The target is an actin-like protein N-terminal domain-containing protein from an unclassified Asticcacaulis, and the sequence used here may be just one of its domains.

Target sequence: MPSEPVYSRAVITIDSHKAQITRLNHDSHHSHLIRASGKSTPQHNSDVRHVHEFFAAVCDDLTGLEQVLVTGGHSGLSEFRHYVTSHRPALVNRIVGYETVNDPTEGQRVAFGRAYFDKIRDGLVP

Starting minibinder, 65 residues: PYEEVLRLKEKYKDDPEKGASFQIAYNMMMRLVAAEVEAHGGVSEEAQSRIFSNFFRRFAELIAN

In silico complex, binder last:
């Protein structure tokens, strides 16, 4: 079997229910989805705990990456950012930005991620 | 100036690279707007002019590279 590509970068799109995670380099990409557990039922008042368990799973998946770009809607970005800064300080330095991108397709996510990482490399994005 | 921002959005909606550059510059603009609102309770005519000028300059830089 040929070896799989090694990815040091990812762009994700996240809200409180799911995260589309696209690992990419210059030539290739691979996406996968993490959903908040279906075990959460309407009976519990611990929606915050369920969302935090989901965010933890996303952050665990991002372990080892050198650069991560987080995209999503305003509220999803705010919630995830708060979780990361409060509970995952090691990841804080890996996240290069939080950018509003509304419901991107995989292709749009790849294009945005590549453009963003290139502009960081060139010093065009603060 | 807002009309020009909308024109650029429409112009590049089907161009993945320039559309991404637009979104990057637009997000920067919206952060500047939010900062003005927080600091001053609104966006003065002078601040608005400065923010739009910055957007157009930044967007031009992004698509030139």

The target site comprises a strand from Tyr98 to Thr100, a helical face from Gly107 to Lys119, and the loop residues Val101, Leu124 and Val125. All structures and binding effects here come from computation, not measurement. Each variant is made from, and compared with, the best design so far, called the parent sequence.

What does p.Pro16Leu/p.Arg58Tyr/p.Leu62Tyr do to the binder? It is predicted to be deleterious and is set aside. Helix 2 gains a leucine and helix 3 two tyrosines, but neither design can be placed reliably on the target, so contacts offer no explanation.

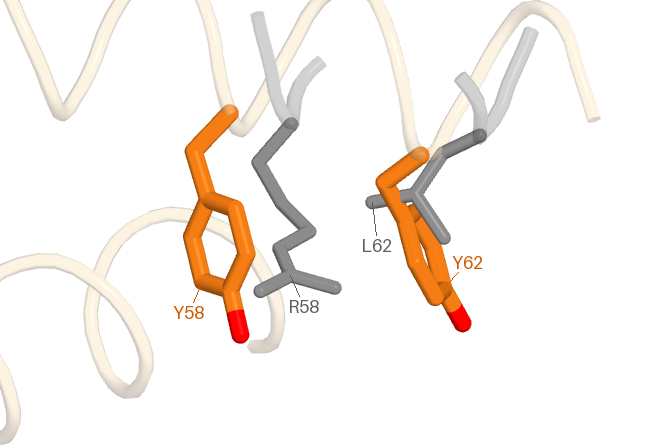
Edits p.Arg58Tyr/p.Leu62Tyr, with old side chains gray and new ones orange; target residues, blue in close-ups, are too distant to appear. Throughout, dashed lines are the polar contacts of just the one model drawn; the text follows the consensus of the predictions, so the two can differ.

How does p.Pro16Lys/p.Ala20Asp, which puts opposite charges into helix 2, fare? It is inferior by the score. The binding arrangement is uncertain before and after, leaving the cause unknown.

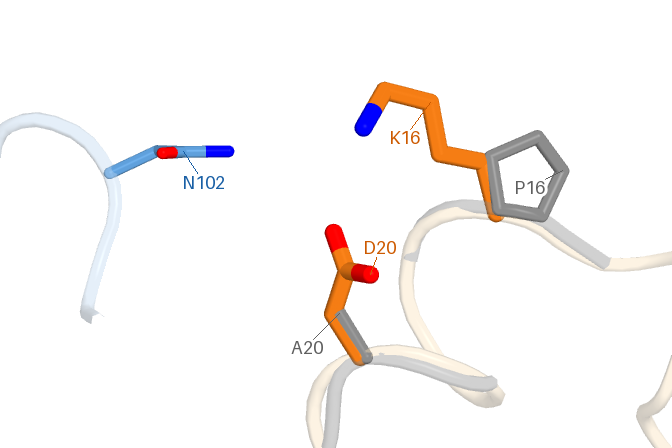
Edits p.Pro16Lys/p.Ala20Asp with target Asn102.

What about p.Gln23Leu/p.Ile24Asn/p.Arg31Lys? These edits are predicted to impair binding. They reverse a polar and nonpolar pair in helix 2 and shorten a basic side chain, again with no trustworthy interface to interpret.

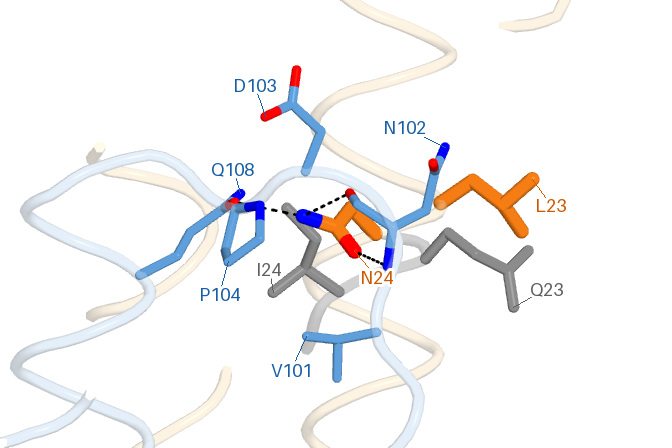
Edits p.Gln23Leu/p.Ile24Asn with target Val101 to Pro104 and Gln108.

Does trading two arginines for neutral polar residues, p.Arg31Ser/p.Arg58Gln, matter? It is predicted to diminish binding, so the starting design remains the parent sequence. Positive charge is lost, but no dependable contact links that loss to the result.

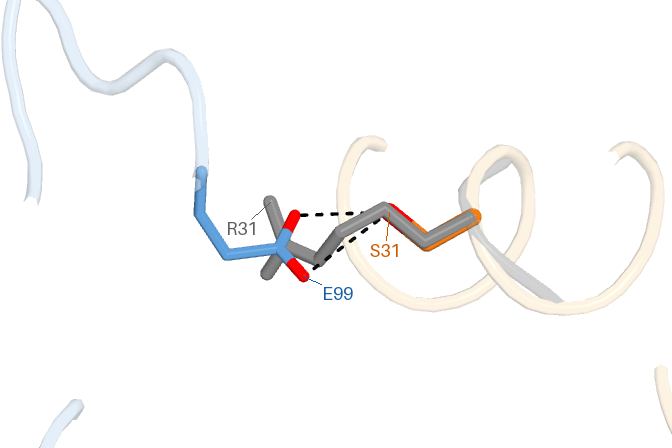
Edit p.Arg31Ser with target Glu99.

What follows from p.Glu17Asp/p.Ser21Asp/p.Leu62Phe? This variant is predicted to boost binding greatly and becomes the parent sequence. The binder now has a defined place on the target. In helix 2, Asp21 forms a salt bridge with target Lys119, while Asp17 only grazes Ala111. In helix 3, Phe62 rests against target Lys119 and Leu124. An acid for the lysine's charged tip and a ring for its hydrocarbon stem make chemical sense, although no single edit can take the credit.

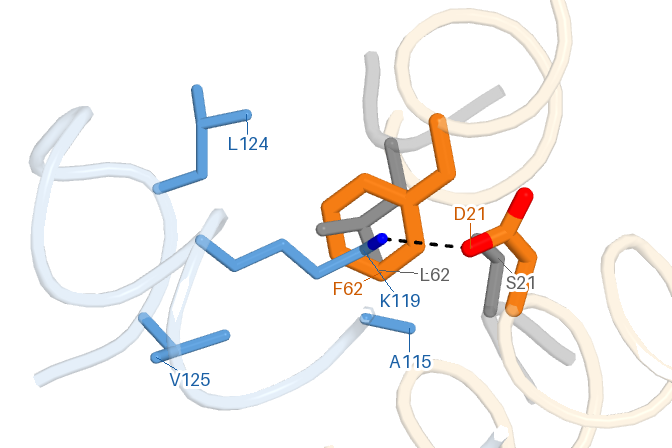
Edits p.Ser21Asp/p.Leu62Phe with target Ala115, Lys119, Leu124 and Val125.

How does this interface respond to p.Ala20Gly/p.Phe62Met? The pair is predicted to be strongly deleterious. Binder Ala20 sits against target Phe112, whereas glycine merely skims Ala111, Phe112 and Ala115. Met62 keeps target Lys119 but loses Leu124. Binder Lys13 and Asp14 gain hydrogen bonds to target Gln108, and Gln23 meets target Val101, but these apparently cannot offset the lost packing or glycine's tendency to loosen a helix.

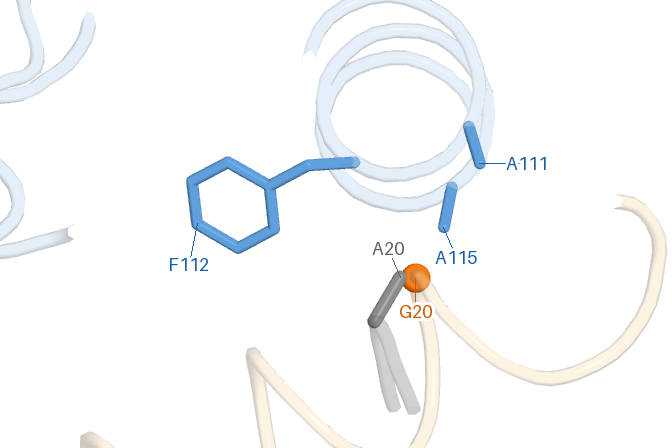
Edit p.Ala20Gly with target Ala111, Phe112 and Ala115.

What happens with p.Ile24Asp/p.Met28Tyr in helix 2? The variant is far inferior by the score. In the parent sequence, Ile24 nestles among target Phe112, Ala115, Tyr116 and Lys119, and Met28 lies against Val125. The variant has no reliable placement, perhaps because it puts a charge on a largely nonpolar patch, or a rigid ring where a flexible chain fits.

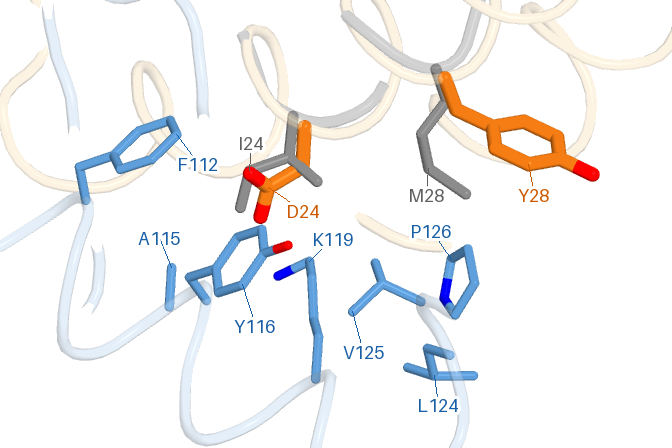
Edits p.Ile24Asp/p.Met28Tyr with target residues including Phe112, Tyr116 and Val125.

And p.Ile24Met/p.Arg31Lys, which keeps each residue's chemical class? It is predicted to impair binding severely. Binder Ile24's packing and Arg31's salt bridge to target Glu99 give way to an uncertain arrangement. Isoleucine's branched shape, arginine's reach, or both may matter.

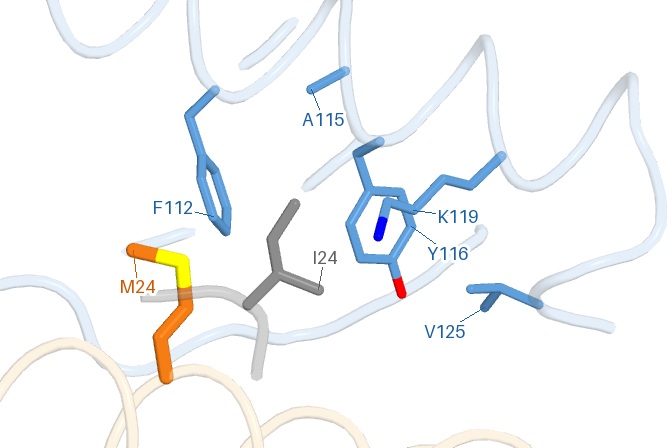
Edit p.Ile24Met with target Phe112, Ala115, Tyr116, Lys119 and Val125.

Where does p.Asp17Ser/p.Arg58Lys lead? It is predicted to improve binding, and both edits are carried forward. Ser17 gives up a faint contact with target Ala111. Where binder Arg58 only brushes target Leu124, Lys58 hydrogen bonds to its backbone, and binder Glu61 now leans on that leucine too. A better hold on this loop may explain the gain, though the serine could contribute.

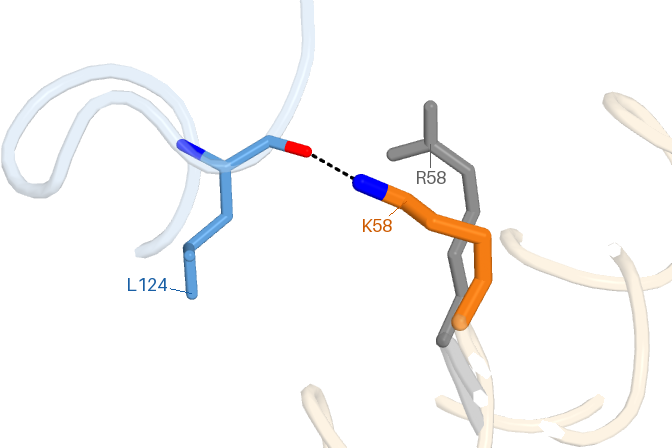
Edit p.Arg58Lys with target Leu124.

What is the effect of p.Ile24Val/p.Asn27Arg/p.Phe62Tyr? The combination is predicted to diminish binding sharply. Binder Asn27 hydrogen bonds to target Glu99 and the backbone of Thr100, and also rests on Thr100; arginine may be too long for this role. Valine trims the nonpolar contact at 24, and tyrosine adds a hydroxyl at 62. The variant's position is unresolved, and any of the three could be responsible.

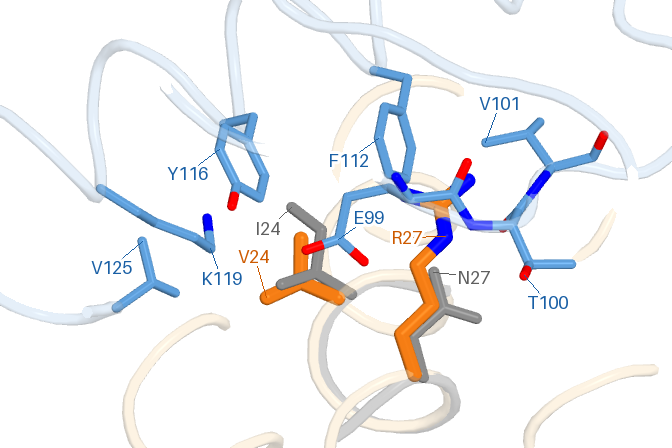
Edits p.Ile24Val/p.Asn27Arg with target residues including Glu99, Thr100, Phe112 and Tyr116.

How does p.Pro16Tyr/p.Arg31Leu compare? By the score, it is far inferior. Tyr16 loses proline's light touch on target Ala111. Leu31 finds target Val101, Gln108 and Phe112 but cannot make arginine's salt bridge to Glu99, suggesting that the new packing is a poor substitute for the charge pair.

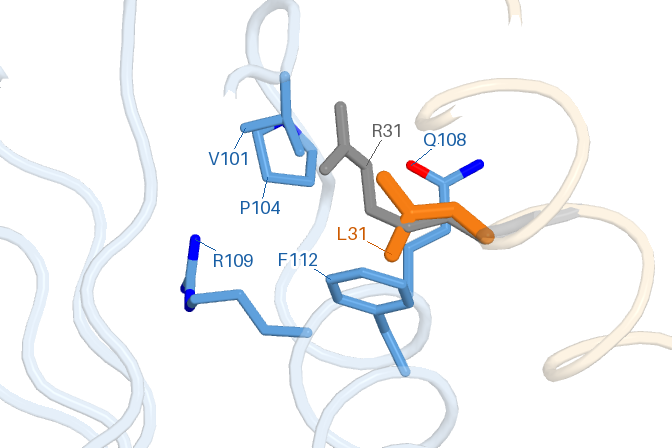
Edit p.Arg31Leu with target residues including Val101, Gln108 and Phe112.

What comes of p.Arg31Met/p.Glu61Tyr/p.Phe62Ala? It is predicted to be highly deleterious, and no clear docking emerges. Methionine lacks the charge that pairs with target Glu99, tyrosine replaces a residue touching Leu124, and alanine removes the ring against Lys119 and Leu124. Both the strand and loop contacts probably suffer.

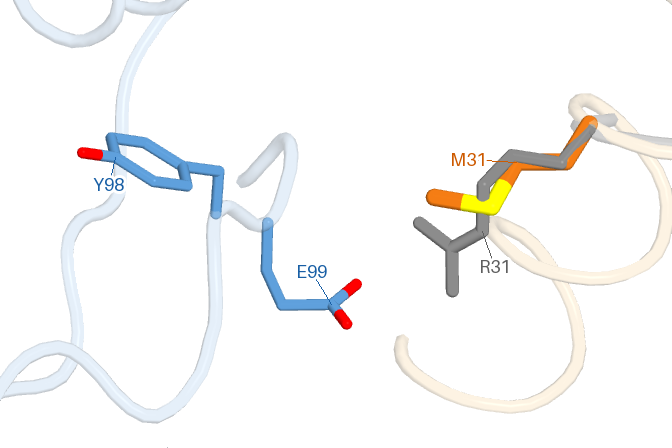
Edit p.Arg31Met with target Tyr98 and Glu99.

What if side-chain bulk is redistributed by p.Ala20Thr/p.Ile24Tyr/p.Phe62Val? This is predicted to impair binding greatly. Larger residues at binder positions 20 and 24 may crowd target Phe112, which both originals contact, while valine may fall short of Lys119 and Leu124. Without a credible model of the complex, these remain guesses.

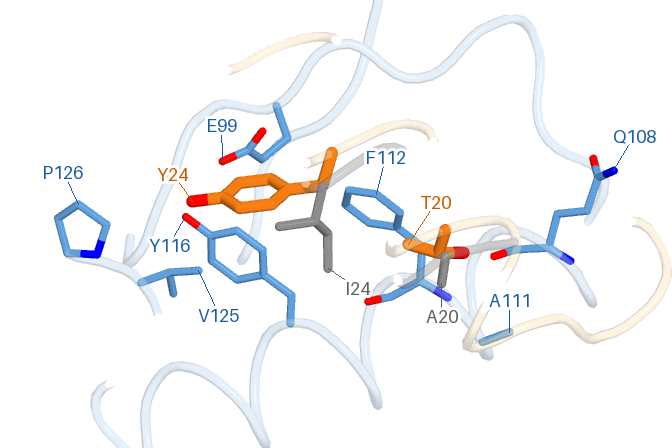
Edits p.Ala20Thr/p.Ile24Tyr with target residues including Ala111, Phe112 and Tyr116.

How about p.Arg31Pro/p.Glu61Lys? This variant is far inferior by the score and cannot be positioned with confidence. Proline removes the partner of target Glu99 and may distort helix 2, while lysine reverses the charge of a residue lying against target Leu124.

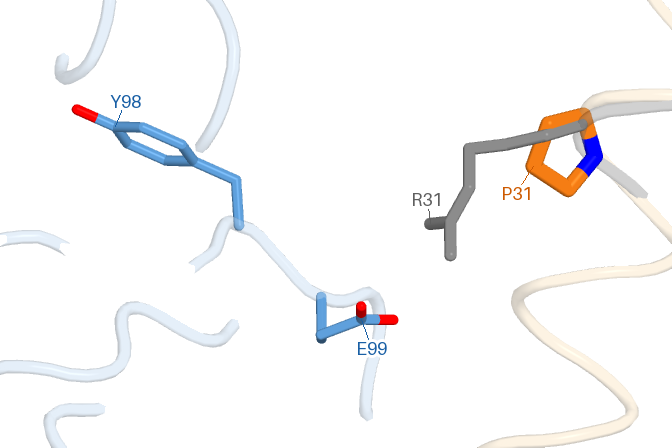
Edit p.Arg31Pro with target Tyr98 and Glu99.

What does p.Pro16Asp/p.Asn65Ala change? The pair is predicted to be beneficial and enters the parent sequence. Where Pro16 only skims target Ala111, Asp16 settles against Gln108. The binder's terminal loop residue, 65, makes marginal contact with target Leu124 either way. The contacts point toward Asp16, but its effect is not isolated.

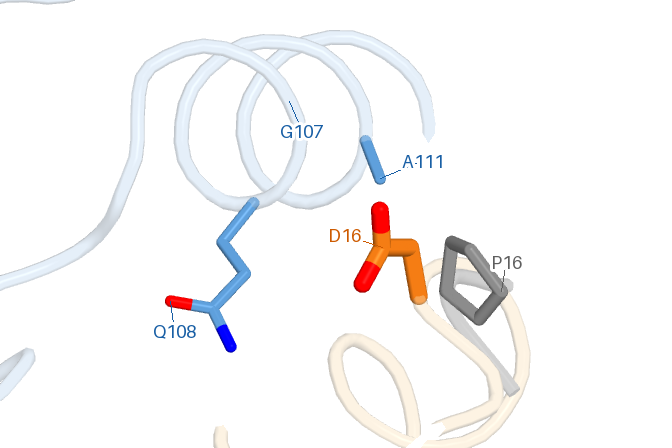
Edit p.Pro16Asp with target Gly107, Gln108 and Ala111.

What happens when two alanines grow, in p.Ala20Leu/p.Ala65Met? The edits are predicted to diminish binding greatly, and the docking becomes uncertain. Binder Ala65 hardly reaches target Leu124, whereas Ala20 sits directly against Phe112, so crowding by leucine seems the likelier cause.

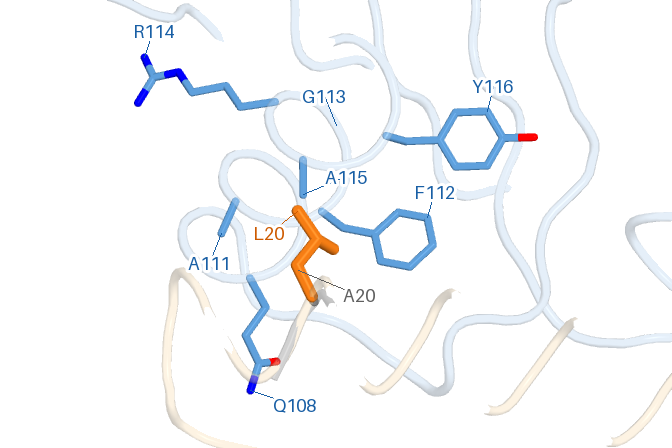
Edit p.Ala20Leu with target residues including Ala111, Phe112 and Ala115.

How does the binder fare with p.Ser17Val/p.Gln23Phe? This is predicted to be strongly deleterious. Position 17 grazes target Ala111 both before and after. Gln23 hydrogen bonds to the target backbone at Thr100 and rests on Phe112; phenylalanine loses the bond and scarcely meets that ring. Binder Asn27 also loses its packing against Thr100, though Phe62 gains target Val125. A looser hold on the strand is a plausible cause.

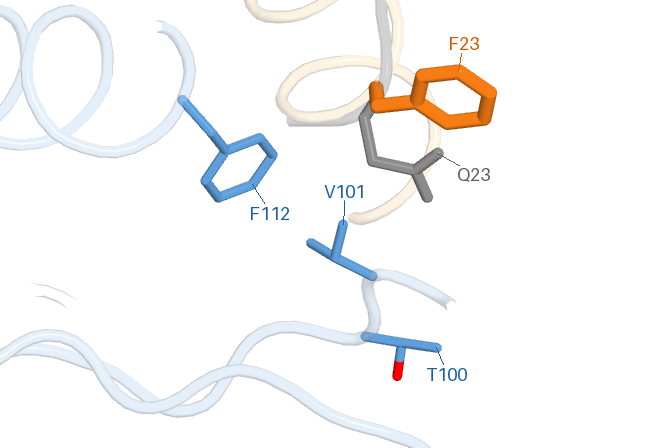
Edit p.Gln23Phe with target Thr100, Val101 and Phe112.

And what of p.Gln23Lys/p.Phe62Tyr? It is predicted to impair binding severely, leaving no dependable arrangement. Lysine may not reproduce the amide's bond to target Thr100, and tyrosine's hydroxyl may be poorly accommodated where Phe62 meets target Lys119 and Leu124.

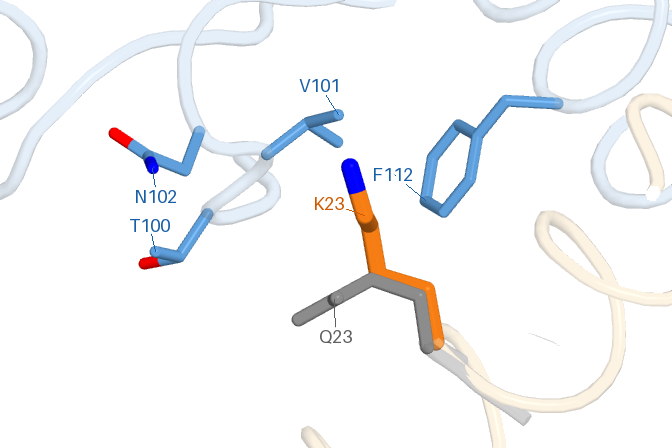
Edit p.Gln23Lys with target Thr100, Val101, Asn102 and Phe112.

The best design overall, far superior to the start by the score and with a confidently predicted interface, carries p.Pro16Asp/p.Glu17Ser/p.Ser21Asp/p.Arg58Lys/p.Leu62Phe/p.Asn65Ala.

Final sequence: PYEEVLRLKEKYKDDDSKGADFQIAYNMMMRLVAAEVEAHGGVSEEAQSRIFSNFFRKFAEFIAA

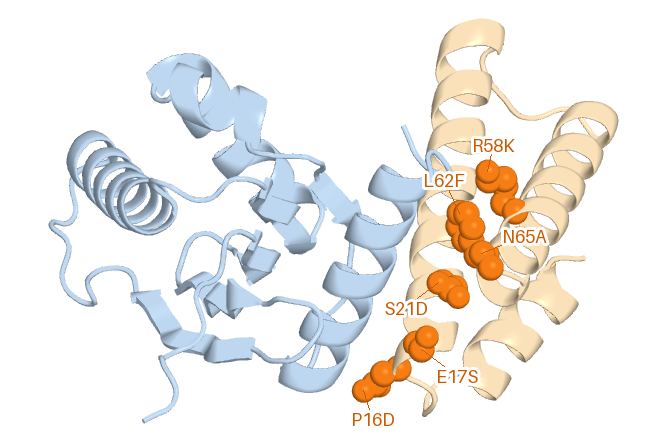
The final complex, with the target pale blue, the binder pale orange and side chains that differ from the start as orange spheres.

The predictions favor a closely fitted nonpolar core on the target helix: a small binder Ala20 against Phe112, and a branched Ile24 among Phe112, Ala115, Tyr116 and Lys119. Along the target strand they favor polar partners, with the amides of binder Gln23 and Asn27 bonding to the Thr100 backbone, and Asn27 and Arg31 engaging Glu99. Around target Lys119 and Leu124, they favor an acid at binder position 21, phenylalanine at 62 and lysine at 58, while Asp16 extends the interface to target Gln108.

They disfavor variants that shrink or enlarge Ala20, replace Ile24 or either amide, or exchange Arg31 or Phe62, even for their close relatives lysine and tyrosine. Because every variant combines edits, each of these preferences is an inference.